A binder for this site on the CYTH domain-containing protein from Actinomycetes faces a largely polar surface, where strands and loops display threonines, histidines and charges of both signs. Such groups are comfortable in water, so covering them pays only if the binder offers suitable partners in return.

The target sequence is: MTREIEVKYRVRDLAALEAALLHRGVRLSPPAHQDDQAYAEQGWTYGQSKLGVTFARLRTQQGRHLFTVKRPLDNAMACFEHETEVTDRAEMHSAIVAMGFYPTVRIVKTRRTSTLKNMTICVDEVEHAGSFVEIERTVHGDENGLAVQEELHAFACSLGLDLERTTETYDSLVRAT

The binder is an antibody Fv, and it starts as: VH: QVQLQESGPGLVKPSETLSLTCTVSGFSISDHDWHWVRQAPGKGLEWLGVITSSGKTYYNTPFTSRLTISVDTSKNQFSLKLSSVTAADTAVYYCAREFSSAFDHWGQGTLVTVSS VL: EIVLTQSPDFQSVTPKEKVTITCRASQSVSYKLHWYQQKPDQSPKLLIKHATDLESGIPSRFSGSGSGTDFTLTINSLEAEDAATYYCQQHHSKPWTFGQGTKLEIK

Structure prediction before any mutation:
């Protein structure tokens, strides 16, 4: 199975990060704004099992609105999932609520990306959660994921910045504020 | 600028070994994962195998006993050897770079015909 | 192995019309699906990566959607230069597999 191996850090000084990356020849892309609203079926709350529960997401990015529906099924490899573009975010939001969903977390971020060798570097500014850098690469199944994480971590340390490593999702980070 | 160029004999006799080389410019071959893909005349694309930046190889199941992919870092090249070929191995052979799981750079392709 | 089934196999289309090509995976590949364009006697060219992400330099009339098992490539206003064969490809699990292809011709 192809896997994405990543490390993520909270960034206290975004300007210093950008300068350190530029010194390494990493030029970040123009910022891309992303506004995700998550939804769950009425009756589900955080901490409960997600199996058999339908979740929705409404994502706005680069002028496109994407509606996604997911339902985790009774086995680890199965998920009902469908996604389509919609033309009106506000009307789609109202429709989702009318279908018996409620809004849960909203994640609004600005992402800039670049590459260096086989690494993808993402610098995120997440509303209410702060600034983050993610460094990732793709591996082909039987590579040692821990060893790859240590390589990515060594690169992050080489930047010489006060970076705080985290394993939390943006969902958890935004909810904690 | 990244450029991939396949080279090797265009004609190979049955039961012999097909040997191709992909020359890479614009990138260091040790920094990326490199694939071979083939396309029989009038047919779709078939993935053959990969050599990773760490030197590991993975081959498509039908080819595990016949296929060898190797790298020569001093020449910035990677190679394909396919032993015991038959007419079914007649195809256009492409080398490709993988980045973030996608094949974003391809060679021009080279036709290899297996015929007596 | 994961089988990718494209629909249709062939389509004759009129310029400026909207074209939709589908790709169905035999099991979930999440977003690890890519689209390629291959013109006659040319190498494949990456169009869409990770189901929805337009590759740099590709015209905005191309778009991708879907996740899991059902994926769609859309050409919103077809141009004559879009006559080609289109392939989906999954990178979720070895062996990496391609769809059988969808050939578009201009009427």
């Amino acid at each position: 199975m192809t896997r994405e191996i990543e490390v993520k850090y909270r960034v206290r000084d975004l300007a210093a990060l950008e300068a350190a990356l530029l010194h390494r020849g990493v030029r970040l892309s123009p910022p891309a704004h992303q506004d995700d609203q998550a939804y769950a079926e009425q009756g589900w709350t955080y901490g409960q099992s997600k199996l058999g529960v339908t979740f929705a997401r409404l994502r706005t990015q680069q002028g496109r609105h994407l509606f996604t529906v997911k339902r985790p099924l009774d086995n680890a490899m199965a998920c009902f999932e469908h996604e389509t573009e919609v033309t009106d975010r506000a009307e789609m939001h109202s429709a989702i609520v009318a279908m018996g969903f409620y809004p849960t977390v909203r994640i609004v971020k600005t992402r800039r990306t670049s590459t260096l060798k086989n690494m993808t570097i993402c610098v995120d500014e997440v509303e209410h959660a702060g600034s983050f850098v993610e460094i990732e690469r793709t591996v082909h199944g039987d590579e040692n994921g821990l060893a790859v994480q240590e390589e990515l971590h060594a690169f992050a340390c080489s930047l010489g910045l006060d970076l705080e490593r985290t394993t939390e999702t943006y969902d958890s980070l935004v909810r904690a504020t | 600028q990244v450029q991939l160029q396949e080279s090797g004999p265009g004609l190979v006799k049955p039961s012999e070994t097909l040997s191709l080389t992909c020359t890479v410019s614009g990138f260091s071959i040790s920094d990326h994962d490199w694939h071979w893909v083939r396309q029989a005349p009038g047919k779709g694309l078939e993935w053959l195998g990969v050599i990773t930046s760490s030197g590991k190889t993975y081959y498509n199941t039908p080819f595990t006993s016949r296929l060898t992919i190797s790298v020569d870092t001093s020449k910035n090249q990677f190679s394909l050897k396919l032993s015991s070929v038959t007419a079914a191995d007649t195809a256009v052979y492409y080398c490709a770079r993988e980045f973030s799981s996608a094949f974003d750079h391809w060679g021009q392709g080279t036709l290899v015909t297996v015929s007596s | 192995e994961i089988v990718l089934t494209q629909s249709p196999d062939f389509q004759s289309v009129t310029p400026k019309e909207k074209v939709t090509i589908t790709c169905r995976a035999s099991q979930s590949v999440s977003y690890k699906l890519h689209w390629y364009q291959q013109k006659p006697d040319q190498s494949p060219k990456l169009l869409i990566k990770h189901a929805t992400d337009l590759e740099s330099g590709i015209p905005s009339r191309f778009s991708g959607s879907g996740s899991g098992t059902d994926f769609t490539l859309t050409i919103n206003s077809l141009e004559a230069e879009d006559a080609a064969t289109y392939y989906c490809q999954q990178h979720h699990s070895k062996p990496w597999t391609f769809g059988q292809g969808t050939k578009l011709e201009i009427k």

H: marks the binder's heavy chain and L: its light chain, while target residues have no prefix. Numbering is sequential along each chain. All structures and outcomes here are computed predictions, and none has been checked by experiment. Each mutant is built on and compared with the current lead, initially the starting design.

H:serine 101 to lysine: keep or toss, as far as predicted binding goes?

Result: Toss; predicted binding is far worse. H:Ser101, in CDR-H3, only grazes Thr138, and with lysine the complex cannot be placed reliably. A long, charged side chain probably does not fit here.

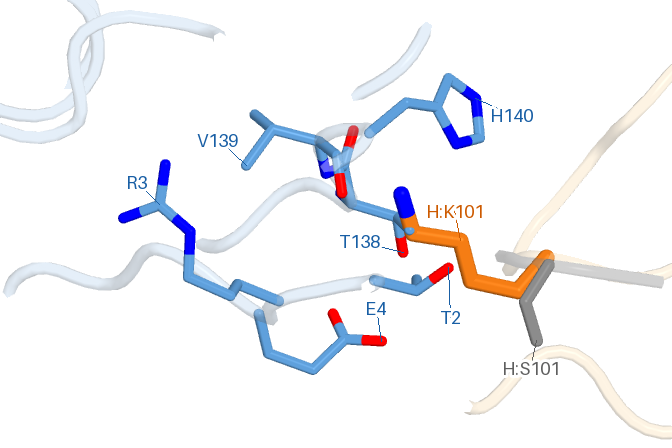
H:serine 101 to lysine is overlaid on the earlier pose, with the old side chain gray, the new one orange, and target residues including Thr2, Glu4, Thr138 and His140 blue. The close-ups each come from a single predicted structure, whose polar contacts are dashed; some don't hold up in repeat predictions, and the text doesn't count them.

Is the H:phenylalanine 99 to glutamine mutant a predicted improvement over the current lead?

Result: Yes, it is predicted to bind better and becomes the current lead. In CDR-H3, phenylalanine lies against Thr115, Asn118 and Met119, whereas glutamine keeps only Thr115. Hydrogen bonds appear between the backbones of H:Asp31 and Asn118 and from H:Ser100 to Thr120, while those from H:Tyr58 to Asp142 and L:Tyr31 to Glu81 disappear. The slimmer, polar side chain may let the neighboring loops settle against this polar patch.

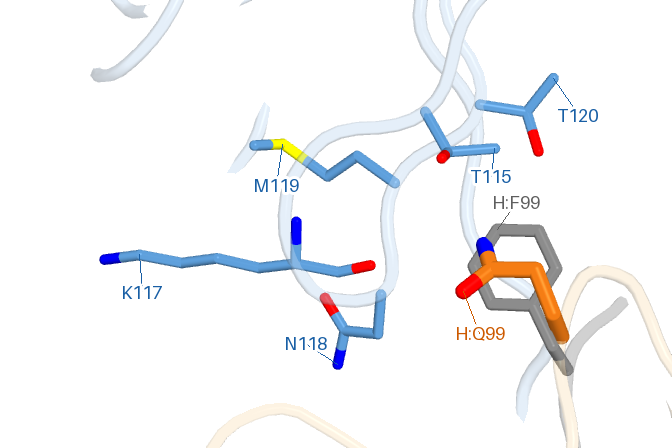
H:phenylalanine 99 to glutamine is shown with Thr115, Lys117, Asn118, Met119 and Thr120.

Is the Fv expected to be a worse binder after H:aspartate 31 to asparagine, H:tyrosine 58 to histidine and L:histidine 92 to arginine?

Result: Yes, it is expected to bind far worse. In the lead, H:Asp31 (CDR-H1) rests against Lys117 and bonds to Asn118 through the backbone. H:Tyr58 (CDR-H2) contacts His140 and bonds to its backbone, and L:His92 (CDR-L3) meets Met1 and pairs backbones with Thr2. The mutant has no dependable bound structure, so the damage cannot be assigned to any one mutation.

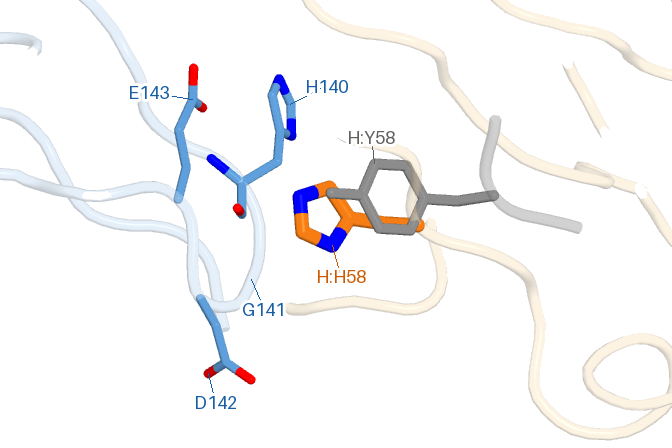
H:tyrosine 58 to histidine is shown with His140, Gly141, Asp142 and Glu143.

If I introduce H:aspartate 31 to tyrosine, H:serine 54 to threonine and L:serine 28 to threonine, does predicted binding go down?

Result: Yes, predicted binding drops sharply. The serines, in CDR-H2 and CDR-L1, merely brush Glu143 and Cys79, respectively. Replacing the acid beside Lys117 with a bulky ring is the most drastic change chemically, but there is no trustworthy complex to confirm it as the cause.

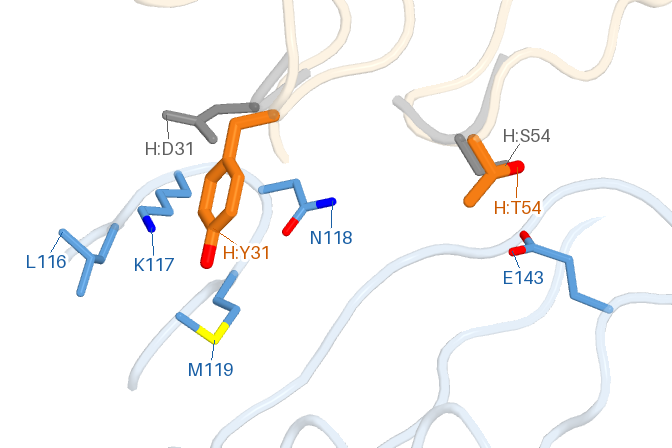
H:aspartate 31 to tyrosine and H:serine 54 to threonine are overlaid on the earlier pose near Lys117, Asn118 and Glu143.

L:lysine 32 to glutamine with L:tryptophan 96 to threonine: keep or toss?

Result: Toss; modelled binding worsens greatly. L:Lys32 (CDR-L1) hydrogen-bonds to the Thr2 backbone, and L:Trp96 (CDR-L3) lies against His140. The shorter replacements may reach neither partner, although the mutant's placement is too uncertain to tell.

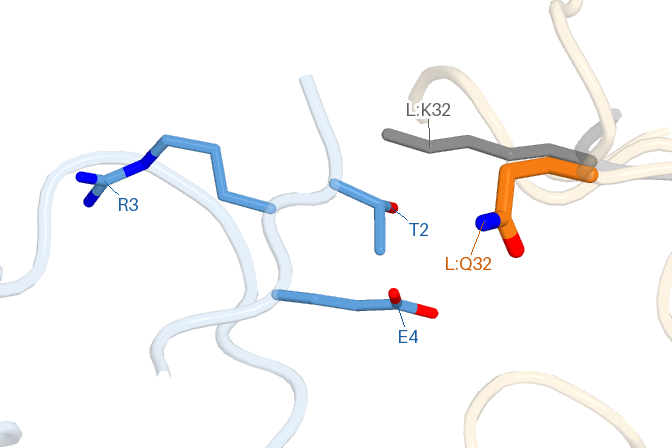
L:lysine 32 to glutamine is overlaid on the earlier pose beside Thr2, Arg3 and Glu4.

Do H:glutamate 98 to tyrosine, L:serine 30 to lysine and L:lysine 32 to histidine improve on the current lead?

Result: No, they are a large step backward in predicted binding. The mutations remove the side chains that bond H:Glu98 (CDR-H3) to His140 and L:Lys32 to Thr2, while L:Ser30 (CDR-L1) only skims Glu81. No reliable complex emerges, and the loss of those polar partners is a plausible reason.

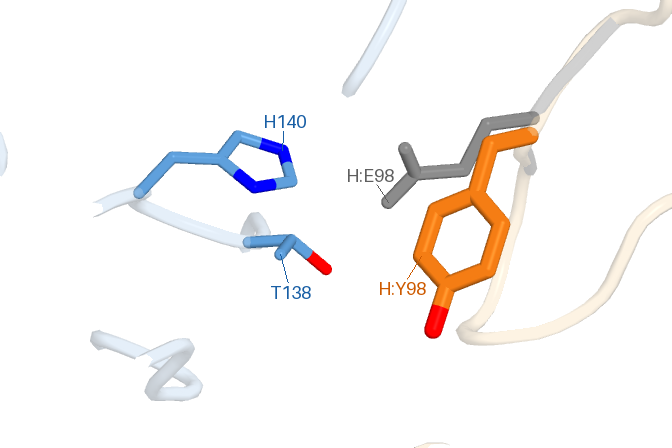
H:glutamate 98 to tyrosine is shown with Thr138 and His140.

Is the Fv predicted to bind worse after H:histidine 32 to tyrosine, L:tyrosine 31 to arginine and L:histidine 91 to asparagine?

Result: No, it is predicted to bind better, and all three mutations carry forward. Their own contacts hardly change: H:Tyr32 (CDR-H1) still meets Lys117, L:Asn91 (CDR-L3) keeps the backbone bond to Thr2, and L:Arg31 (CDR-L1), like the tyrosine, has no steady partner. Elsewhere, L:Lys32 settles against Thr2 and forms a salt bridge with Glu4, and H:Glu98 presses against His140 as H:Asp33 loses its bond there. The benefit may therefore be indirect, and no single mutation can claim it.

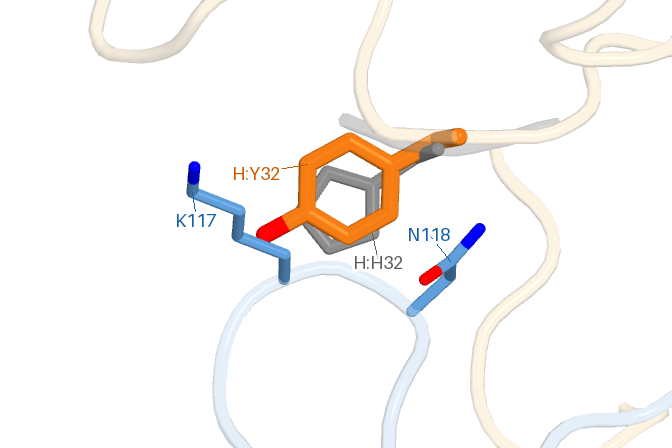
H:histidine 32 to tyrosine is shown with Lys117 and Asn118.

If I introduce H:serine 53 to asparagine, H:serine 101 to threonine and L:tryptophan 96 to serine, does predicted binding go down?

Result: Yes, predicted binding drops. H:Asn53 (CDR-H2) makes only glancing contacts, as the serine does. H:Thr101 rests against Thr2 but lacks the hydrogen bond to Thr138 that serine now makes, and L:Ser96 loses the ring's contact with His140. Other contacts around Lys117 and His140 come and go, apparently without making up the loss.

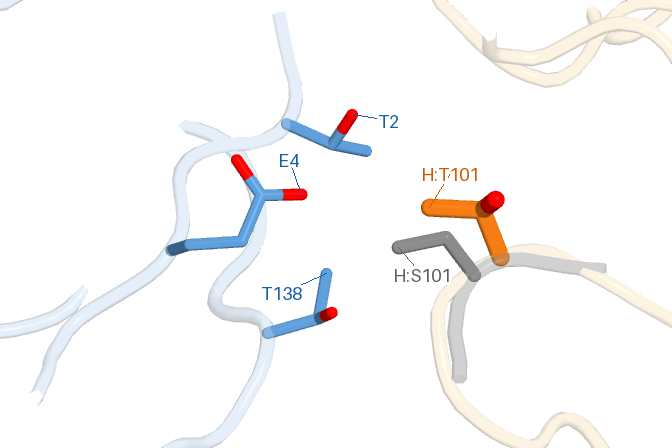
H:serine 101 to threonine is shown with Thr2, Glu4 and Thr138.

H:aspartate 31 to histidine: keep or toss?

Result: Toss; computed binding worsens. Both side chains lie against Lys117, so the contacts do not explain the result. One reasonable inference is that a negative charge helps near this lysine even without a salt bridge.

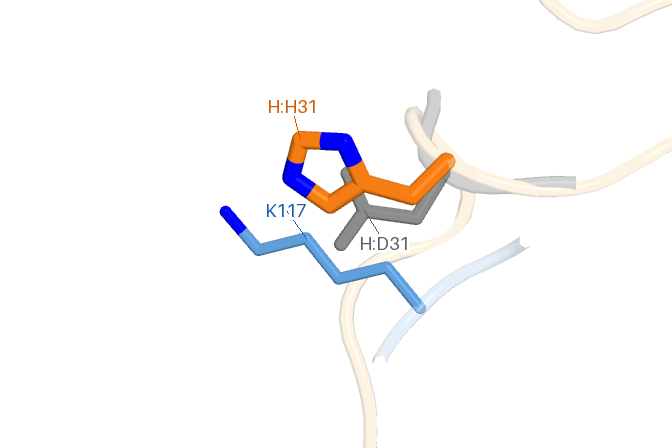
H:aspartate 31 to histidine is shown beside Lys117.

Is the mutant with H:aspartate 31 to alanine and L:asparagine 91 to glutamine an improvement over the current lead?

Result: No, it is predicted to be a large step backward. H:Ala31 still touches Lys117 and adds a backbone bond to Asn118, L:Gln91 retains the backbone bond to Thr2, and L:Arg31 gains a salt bridge with Glu83. These contacts look favorable and leave the decline unexplained, though the missing acid could again contribute.

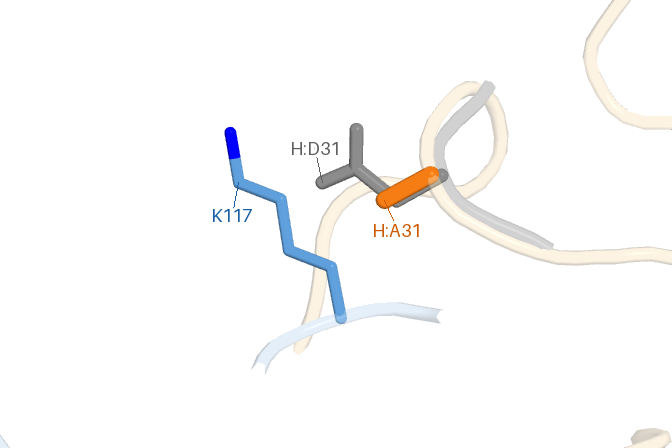
H:aspartate 31 to alanine is shown beside Lys117.

Is the Fv expected to be a worse binder after H:aspartate 31 to leucine and H:serine 100 to glycine?

Result: Yes, it is expected to bind far worse. Leucine puts a hydrocarbon where the acid meets Lys117, and glycine removes the hydroxyl that bonds to Thr120 and may loosen CDR-H3. Either could matter, since the mutant settles into no convincing bound arrangement.

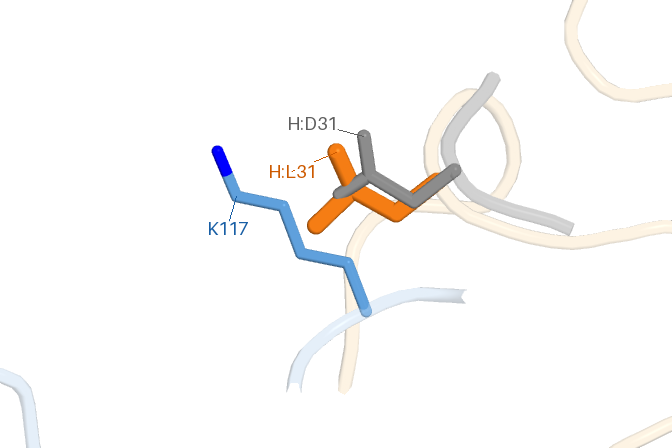
H:aspartate 31 to leucine is shown beside Lys117.

If I introduce H:glutamine 99 to asparagine, L:lysine 32 to tyrosine and L:asparagine 91 to histidine, does predicted binding go down?

Result: Yes, predicted binding falls steeply. In the lead, H:Gln99 contacts Thr115 and bonds to the Lys117 backbone, both of which the shorter asparagine scarcely reaches. L:Tyr32 lies against Thr2 and Glu4 without lysine's hydrogen bond or salt bridge, while L:His91 keeps the Thr2 bond and adds contact with His140. H:Ser100 and H:Ser101 also lose their bonds to Thr120 and Thr138, and gains such as a salt bridge from L:Arg31 to Glu4 seem unable to compensate.

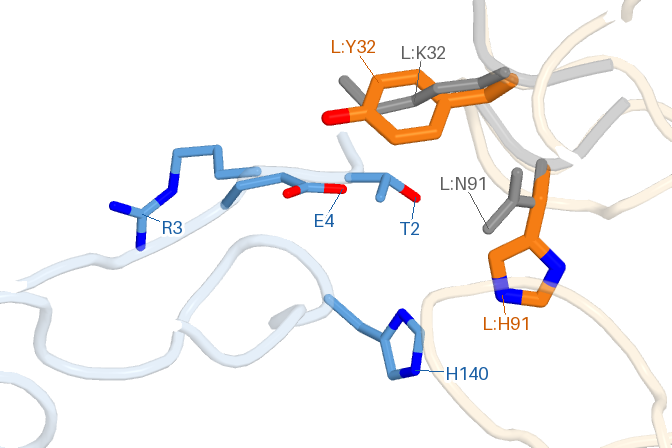
L:lysine 32 to tyrosine and L:asparagine 91 to histidine are shown with Thr2, Glu4 and His140.

Do H:serine 54 to alanine, H:serine 100 to valine and L:asparagine 91 to histidine improve on the current lead?

Result: No, they are a step backward in modelled binding. H:Ala54 gives up a faint contact with Glu143, and H:Val100 has no hydroxyl for Thr120. L:His91 again reaches His140, but H:Ser101 loses its bond to Thr138 and L:Lys32 sits less snugly against Thr2. The lost CDR-H3 hydrogen bonds are a plausible cost.

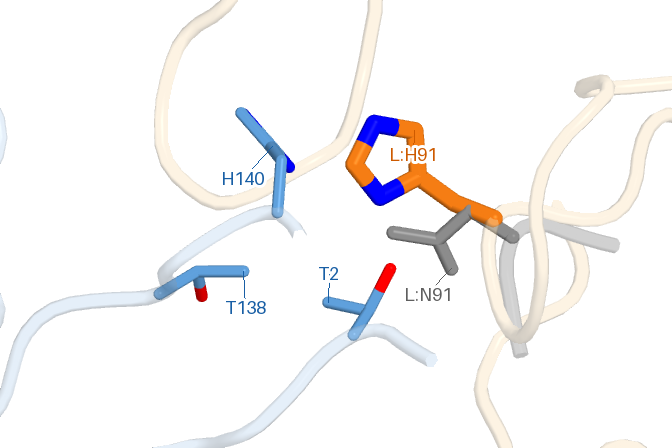
L:asparagine 91 to histidine is shown with Thr2, Thr138 and His140.

L:lysine 32 to tyrosine with L:asparagine 91 to histidine, and nothing else: keep or toss?

Result: Toss; predicted binding worsens. Tyrosine again replaces lysine's polar bonds to Thr2 and Glu4 with simple contact, and H:Ser101 loses its bond to Thr138, even as L:His91 meets His140 and L:Arg31 pairs with Glu4. The decline is smaller than when this pair comes with H:glutamine 99 to asparagine, which suggests that glutamine's extra reach matters.

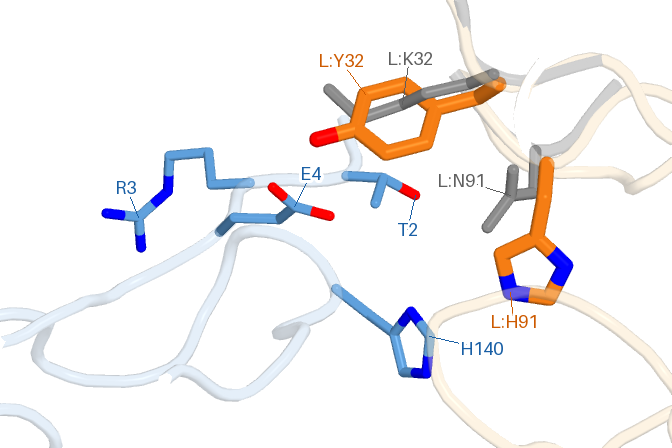
L:lysine 32 to tyrosine and L:asparagine 91 to histidine are shown near Thr2, Arg3, Glu4 and His140.

Is the Fv predicted to bind worse after H:tyrosine 32 to arginine, L:arginine 31 to asparagine and L:threonine 52 to phenylalanine?

Result: Yes, it is predicted to bind far worse. In the lead, H:Tyr32 leans on Lys117, L:Arg31 has no steady partner, and L:Thr52 (CDR-L2) just reaches Glu83. Arginine might repel Lys117, or phenylalanine might crowd Glu83, but the mutant's structure is too uncertain to decide.

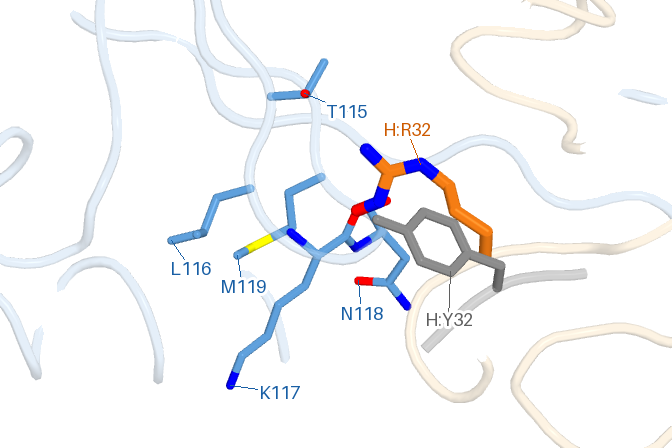
H:tyrosine 32 to arginine is shown with Thr115, Lys117, Asn118 and Met119.

If I introduce H:tyrosine 32 to histidine and L:lysine 94 to glutamate, does predicted binding go down?

Result: No, predicted binding goes up, and both mutations are kept. H:His32, the starting residue, preserves the contact with Lys117. In CDR-L3, lysine only skims His140 and Gly141, whereas L:Glu94 lies against His140 and hydrogen-bonds to it. H:Asp33 regains its bond to His140, though close to the like charge of Glu143, and H:Val50 also meets that histidine. Meanwhile, H:Glu98 fits less closely there, and L:Lys32 loses its salt bridge and its close fit against Thr2. A carboxylate suits a histidine ring's NH groups, which may explain the gain, but neither mutation is tested alone.

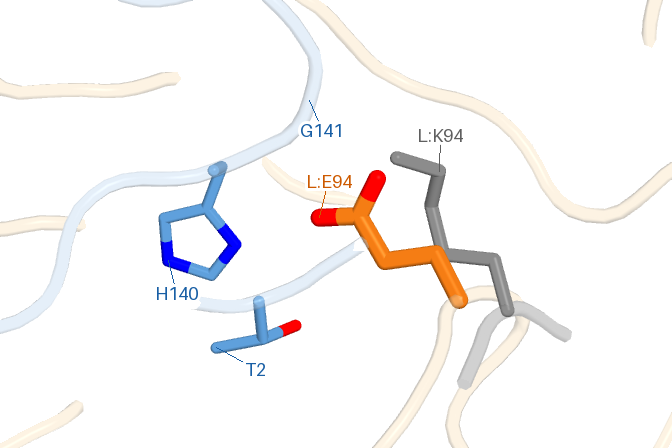
L:lysine 94 to glutamate is shown with Thr2, His140 and Gly141.

This last mutant is the best design overall, with a confidently modelled interface and far better predicted binding than the start. Its net changes are H:phenylalanine 99 to glutamine, L:tyrosine 31 to arginine, L:histidine 91 to asparagine and L:lysine 94 to glutamate.

Its sequence is: VH: QVQLQESGPGLVKPSETLSLTCTVSGFSISDHDWHWVRQAPGKGLEWLGVITSSGKTYYNTPFTSRLTISVDTSKNQFSLKLSSVTAADTAVYYCAREQSSAFDHWGQGTLVTVSS VL: EIVLTQSPDFQSVTPKEKVTITCRASQSVSRKLHWYQQKPDQSPKLLIKHATDLESGIPSRFSGSGSGTDFTLTINSLEAEDAATYYCQQNHSEPWTFGQGTKLEIK

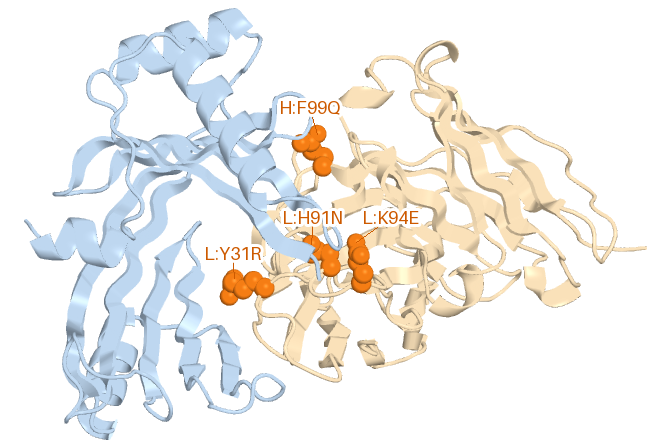
The whole final complex shows the target in pale blue, the binder in pale orange, and side chains that differ from the start as orange spheres.

For this target, the predictions favor surrounding His140 with acidic hydrogen-bond partners (H:Asp33, H:Glu98 and L:Glu94) and aromatic rings (H:Tyr58 and L:Trp96), with H:Lys56 pairing with nearby Asp142. In CDR-H3 they favor polar side chains of well-matched length: H:Gln99 to reach Thr115 and the Lys117 backbone, and the small H:Ser100 and H:Ser101 for Thr120 and Thr138. Beside Lys117 they favor H:Asp31, since every mutant replacing it fares worse, although only histidine is tried alone. At the target's N-terminus they favor L:Lys32 and L:Asn91 bonding to Thr2, on the evidence of combined mutations.

The predictions argue against lysine at H:101, phenylalanine or asparagine at H:99 and, less directly, shrinking L:Trp96 or removing the hydroxyl of H:Ser100. Extra contacts alone do not ensure better predicted binding here; the favored side chains are those whose charge, reach and hydrogen bonding suit their polar neighbors.